Scientist: The target is an AsnC family transcriptional regulator from Synergistaceae, possibly just one domain of it.

Its sequence is: MGARRMDLDATDWRILAYLRRNARATFQEIGSAVAMTRPAVRERVLRMEEAGLIAGYRAEIEPDVLGRTVHVMVHFKFHGDRAYAGRPNDVLIRFLNACPRVIRYWEIYGELDFLIEAAFASKEELHRFLDDLRAYGFVRSHLIALACLGPFPDPQGEGADGEGG

Our 74-residue helical minibinder starts as: ESLMEKEVDSIKAYVKANGSKNTPEVQRLLAELESLLKKIKALKKVVDHDDPELQQLYAQAFYVHVRILELISQ

The two are predicted to dock like this:
Amino acid sequence: MGARRMDLDATDWRILAYLRRNARATFQEIGSAVAMTRPAVRERVLRMEEAGLIAGYRAEIEPDVLGRTVHVMVHFKFHGDRAYAGRPNDVLIRFLNACPRVIRYWEIYGELDFLIEAAFASKEELHRFLDDLRAYGFVRSHLIALACLGPFPDPQGEGADGEGG
Amino acid sequence: ESLMEKEVDSIKAYVKANGSKNTPEVQRLLAELESLLKKIKALKKVVDHDDPELQQLYAQAFYVHVRILELISQ
Repeated sequence: MGARRMDLDATDWRILAYLRRNARATFQEIGSAVAMTRPAVRERVLRMEEAGLIAGYRAEIEPDVLGRTVHVMVHFKFHGDRAYAGRPNDVLIRFLNACPRVIRYWEIYGELDFLIEAAFASKEELHRFLDDLRAYGFVRSHLIALACLGPFPDPQGEGADGEGG
Repeated sequence: ESLMEKEVDSIKAYVKANGSKNTPEVQRLLAELESLLKKIKALKKVVDHDDPELQQLYAQAFYVHVRILELISQ
């Protein structure tokens, strides 16, 4: 929640944008793209990593290629009429962290307690997953029609240069 | 086995290793939880997952499970 805001100059934004498109880029490749030396790019990237602006690197894995074609968003709400802070969350979180079909999950406020993105090889596998969760709460699953990584931000002032709209 | 059955097995192992947690109340609640899980397993064979009686058994099992966790974590 409370990561400190980092002041980024225009070159920092360009480096960040390049890494978003190609996280395997070398410092030399980035330097060529942003007209900077390799050591200068390295220093900026390491500073971004140390500050927590670059939170990490991960391969984006397509579950359909693994034969996991039942791609769903699961809505989850714990049983009961009172908030169960802590303990049932820990059981659910351990389960989700140990389940290799889970792609990502969020603990959220409001009508639901968790959103869980997962992909399964079959409807039967999905049903077993939902059955495990039913002991802890109400579940509903929705097939995901499209999953996309958004463009995510943004150079400051992009719309202010008058490119039109 | 189901997630809650695995959690029950884990609790049993924990209280066996930590005898001070293996109280008569914890043992009674574990027996109650196992009984509820058997009822759930049997009822699931003949009703849909949204059946009101099945949902009540799930809620009961959940509350018993939470109570056990509270007692062993003190």

What is the site like?

Colleague: It combines helix residues such as Phe95, Arg134 and Tyr136, the strand residues Phe78 and Phe138, and a loop carrying His79 and Tyr84. Every residue we discuss from 78 upward is the target's, and lower numbers are the binder's. All structures and changes in binding are computed predictions, not measurements.

Scientist: How does L3F do in the first round?

Colleague: It scores below the start. In the binder's first helix, Leu3 rests against Phe95, Asp132 and Tyr136, with a backbone hydrogen bond to Asp132. Phenylalanine yields no reliable pose, so the cause is unclear.

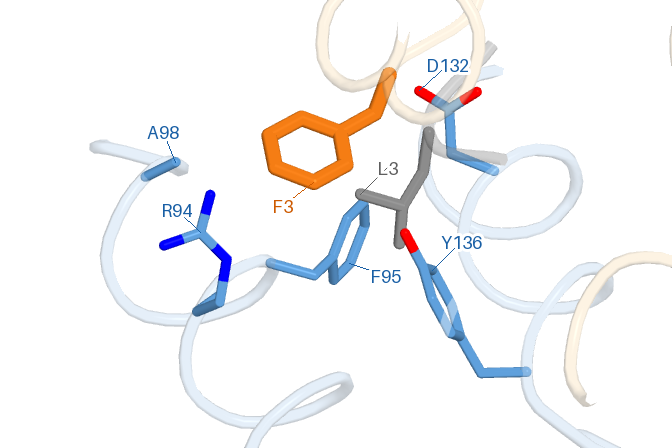
L3F is shown near the target's Phe95, Asp132 and Tyr136, with the old side chain gray, the new one orange and target residues blue. The close-ups each come from a single predicted structure, whose polar contacts are dashed; the text goes by what most predictions agree on, which may be fewer bonds.

Scientist: What about Q55Y, in the third helix?

Colleague: It ranks about level, so the start remains the parent sequence, our best so far. Tyrosine keeps glutamine's contact with Phe138 and reaches His79, while Tyr63 gains a hydrogen bond to the Gly80 backbone. But Tyr58 loses His79, so the changes may cancel.

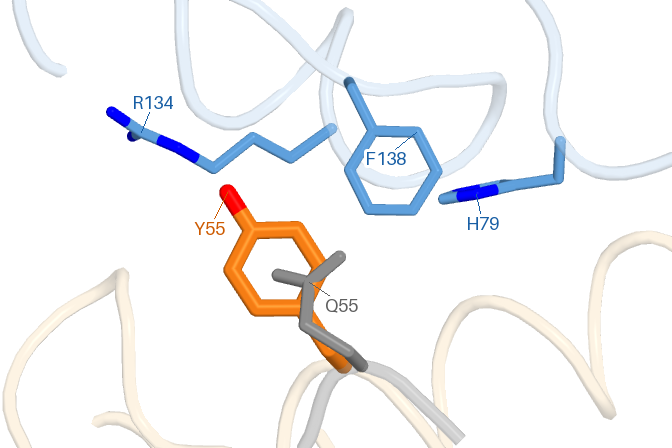
Q55Y is shown with the target's His79, Arg134 and Phe138.

Scientist: And E7L+Y58E+F62V?

Colleague: That ranks far worse, with no dependable pose. In the parent sequence, Glu7 touches Val91 and forms a salt bridge with Arg94, Tyr58 lies against His79, Arg134 and Ala135, and Phe62 nestles among Phe78, His79, Tyr84, Pro88 and Tyr136. Removing the bridge and both rings probably costs too much, though no single mutation can be blamed.

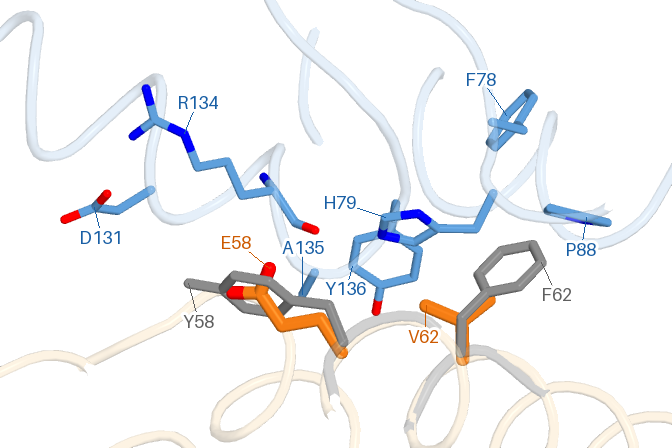
F62V and Y58E are laid onto the earlier pose, near the target's Phe78, His79, Arg134 and Tyr136.

Scientist: What does L3Y do?

Colleague: It scores far below the parent sequence and cannot be placed with confidence. A larger ring bearing a hydroxyl may fit poorly where leucine meets Phe95 and Tyr136.

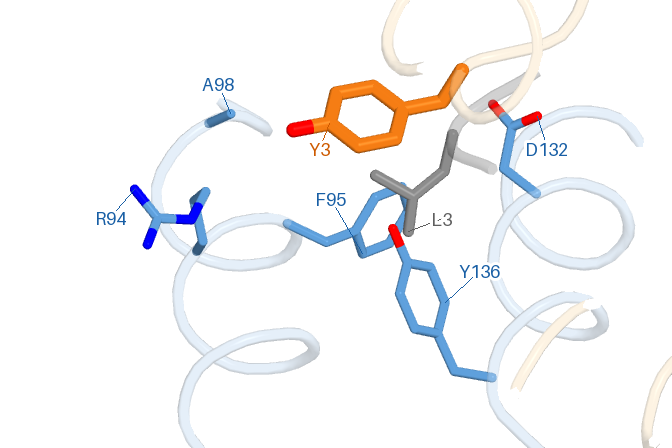
L3Y appears beside the target's Phe95, Asp132 and Tyr136.

Scientist: How about E7G+Y63I?

Colleague: The pair ranks far worse, and its pose is uncertain. Glycine cannot bridge to Arg94 and may loosen the first helix, while isoleucine replaces the ring that lies against Tyr84. Either could matter.

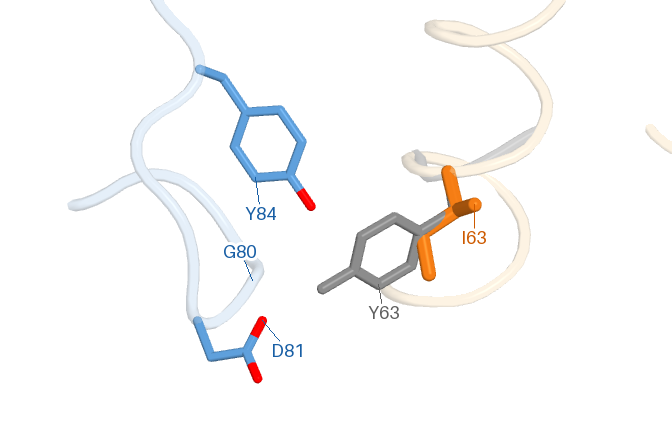
Y63I is laid onto the earlier pose beside the target's Gly80, Asp81 and Tyr84.

Scientist: Where does E7A+F62Q+S73R land?

Colleague: Far below the parent sequence, without a trustworthy pose. Ser73 only grazes Arg87, so I suspect the loss of Glu7's charge and Phe62's ring, but the round does not separate the mutations.

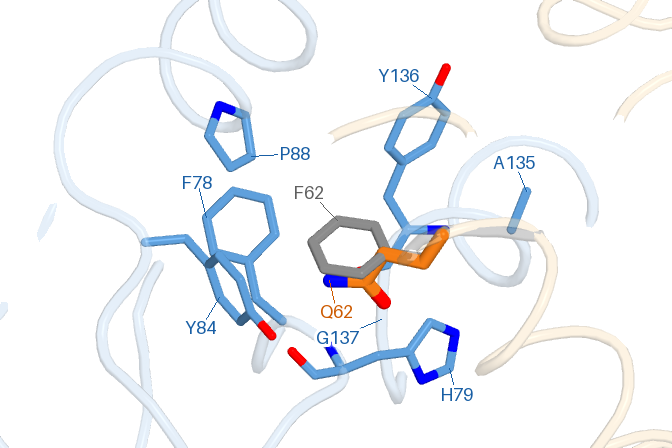
F62Q is overlaid on the earlier pose among the target's Phe78, His79, Pro88 and Tyr136.

Scientist: And E7Q+F62S?

Colleague: It also ranks far worse, with no convincing placement. Glutamine lacks the charge to pair with Arg94, and small, polar serine would probably leave Phe62's largely aromatic pocket unfilled.

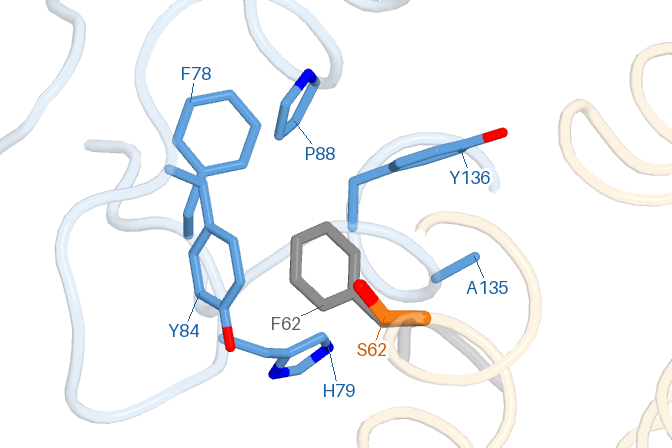
F62S is overlaid on the earlier pose near the target's Phe78, Tyr84, Pro88 and Tyr136.

Scientist: What happens with V66M?

Colleague: It scores above the parent sequence and takes its place. Val66, in the third helix, contacts Tyr84, and methionine adds Pro88. Its longer, flexible side chain plausibly covers nonpolar surface beyond valine's reach.

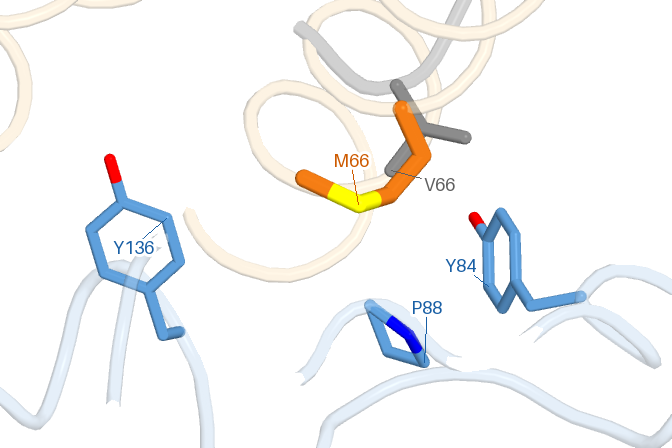
V66M is shown with the target's Tyr84, Pro88 and Tyr136.

Scientist: With Met66 in place, how does L3F+S10K fare?

Colleague: It ranks better, and both mutations carry forward. Phe3 keeps leucine's contacts and adds Val91, which Glu7 gives up. Neither serine nor lysine at position 10 touches the target steadily. Since L3F alone scores below the start, its effect may depend on Met66 or Lys10, or the gain may come from S10K.

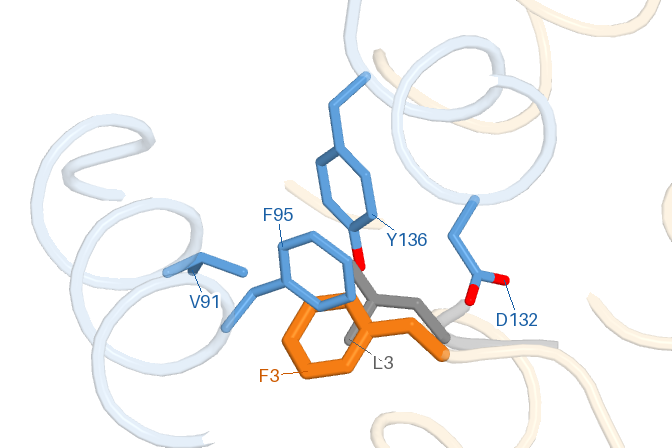
L3F is shown with the target's Val91, Phe95, Asp132 and Tyr136.

Scientist: What about E1R+F3L+A59I?

Colleague: That scores above the parent sequence and replaces it. Leu3 returns, Glu7 regains Val91, and Phe62 picks up Gly80. In the third helix, Ile59 touches His79 as alanine does, perhaps more snugly given its bulk. Position 1 has no stable contact either way, and the credit cannot be divided.

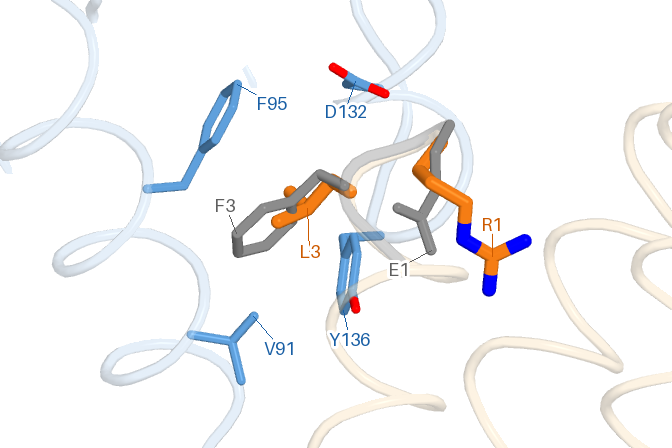
F3L and E1R are shown with the target's Val91, Phe95, Asp132 and Tyr136.

Scientist: How does L3F+Y58R compare?

Colleague: It ranks worse. Phe3 again adds Val91. Arg58 forms a salt bridge with Asp131, but loses tyrosine's contact with Ala135 and puts a positive charge against Arg134. Along the target's loop, Phe62 loses Gly80, and Met66 and Leu69 lose Gly86. Those costs may outweigh the gains.

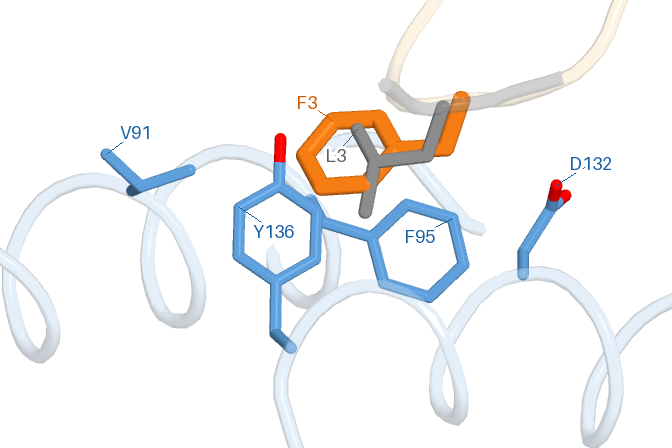
L3F appears among the target's Val91, Phe95, Asp132 and Tyr136.

Scientist: And L3H?

Colleague: It scores far below the parent sequence. Histidine keeps leucine's neighbors and hydrogen-bonds to Tyr136, but the backbone bond to Asp132 goes. Although Met66 gains Val91, Met4 loses Tyr136, and Glu7 loses both Val91 and its bridge to Arg94. A polar ring here seems to unsettle the first helix's fit.

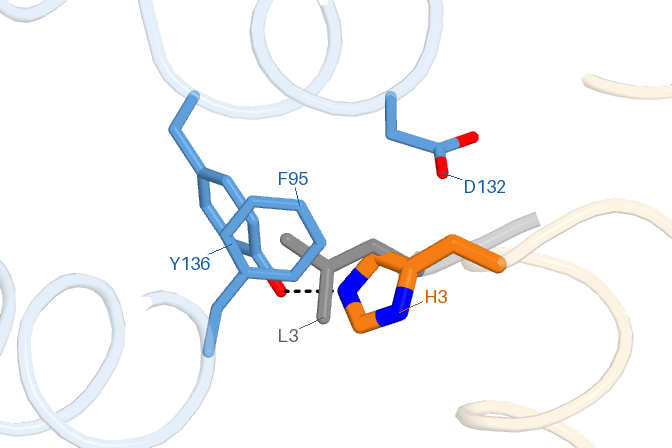
L3H is shown beside the target's Phe95, Asp132 and Tyr136.

Scientist: What comes of S2T+Y58R?

Colleague: A worse ranking. Serine and threonine at position 2 both merely brush Asp132. Arg58 again pairs with Asp131 next to the like-charged Arg134, while His49 loses its hydrogen bond to Arg134, and Phe62 and Met66 lose Gly80 and Gly86, respectively.

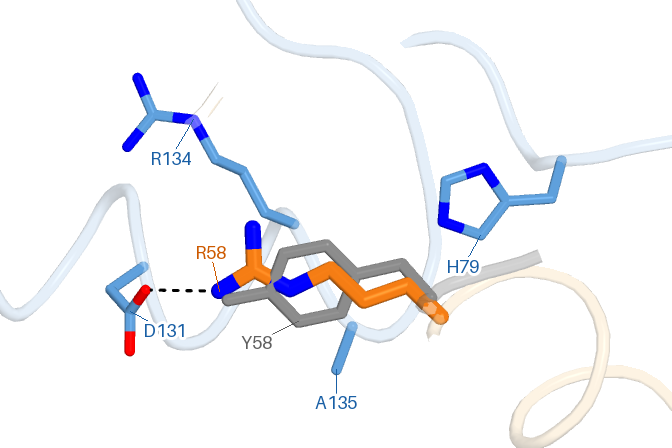
Y58R is shown with the target's His79, Asp131, Arg134 and Ala135.

Scientist: How about H49D+M66E?

Colleague: That pair ranks worse than the parent sequence. In a binder loop, Asp49 trades histidine's hydrogen bond to Arg134 for a salt bridge, but sits near the negative Asp131. Glu66 keeps Tyr84 and loses Gly86 and Pro88, suggesting that charge suits this patch poorly. Leu3 gains Val91 and Ile59 gains Phe138, but Tyr63 loses Tyr84, Leu69 loses Gly86, and His65 loses its hydrogen bond to Tyr136. Either mutation could be responsible.

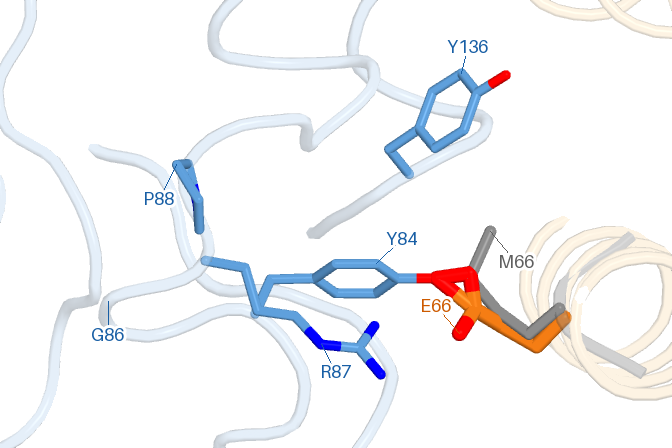
M66E is shown with the target's Tyr84, Gly86 and Pro88.

Scientist: And Y58R by itself?

Colleague: It scores below the parent sequence, so this mutation is enough for a drop. The Asp131 bridge forms, but position 58 no longer touches Ala135, Phe62 loses Gly80, and Met66 and Leu69 lose Gly86. Neutral tyrosine probably suits Arg134 better than another positive charge does.

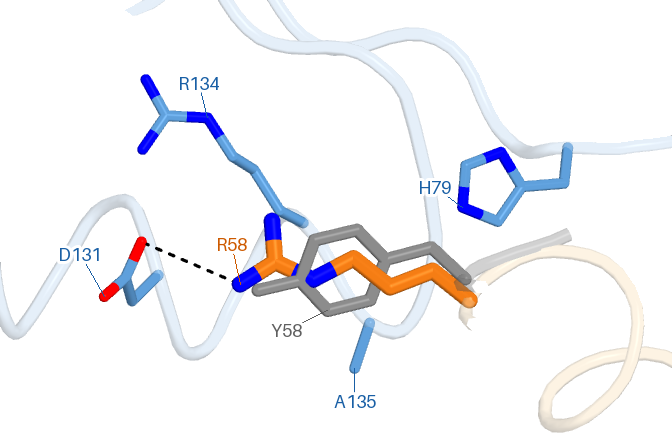
Y58R appears near the target's Asp131, Arg134 and Ala135.

Scientist: What about I59N+Y63Q+E70D?

Colleague: It scores below the parent sequence. Asn59 only skims His79 and Gly80, and Gln63 gives up Gly80 and Tyr84 for a faint touch on Asp81. Asp70 keeps Ala85. His49's hydrogen bond goes, as do loop contacts from Phe62 and Leu69. The polar replacements probably cover the target's loop less well.

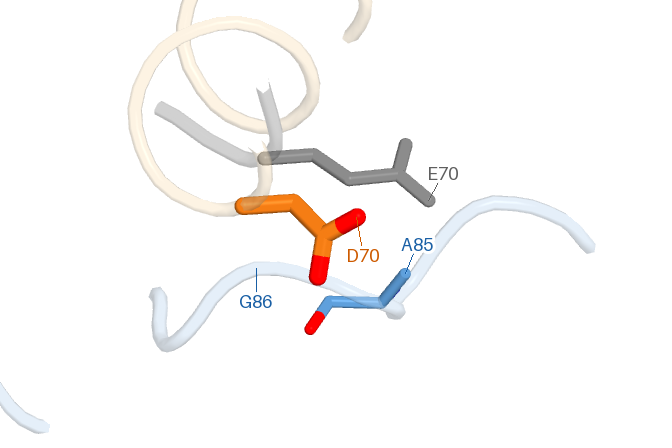
E70D is shown beside the target's Ala85 and Gly86.

Scientist: And K10R+R67E?

Colleague: It ranks worse. Lys10 is already near Arg94, and arginine presses against it, possibly increasing repulsion. Glu67 loses arginine's glancing touch on Tyr84, while Phe62, Leu69 and Glu70 lose Gly80, Gly86 and Ala85, respectively. Neither mutation is isolated.

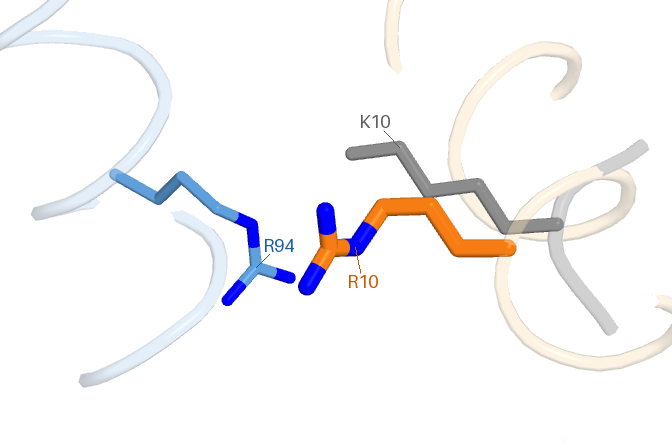
K10R is shown with the target's Arg94.

Scientist: Which design ranks best overall?

Colleague: The one carrying E1R+S10K+A59I+V66M, which scores far above the start and has a confidently predicted interface.

Its sequence is: RSLMEKEVDKIKAYVKANGSKNTPEVQRLLAELESLLKKIKALKKVVDHDDPELQQLYIQAFYVHMRILELISQ

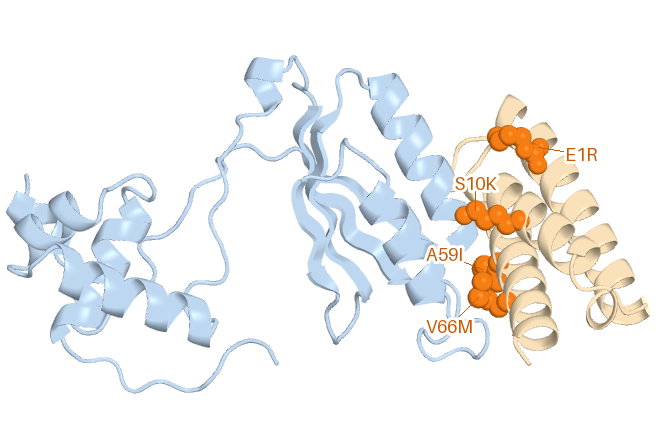
The whole final complex shows the target in pale blue and the binder in pale orange, with side chains that differ from the start as orange spheres.

Scientist: So what does this target want from a binder?

Colleague: The predictions favor leucine at binder position 3 against Phe95 and Tyr136, with phenylalanine tolerated in some backgrounds. They favor tyrosine at 58 beside Arg134, and a long nonpolar side chain at 66 reaching Tyr84 and Pro88. On evidence from combined mutations only, they also favor an acid at 7 for Arg94, isoleucine at 59 against His79, and aromatic rings at 62 and 63. They disfavor polar rings at 3, arginine at 58 and, less certainly, small or polar replacements where the third helix covers the target's loop.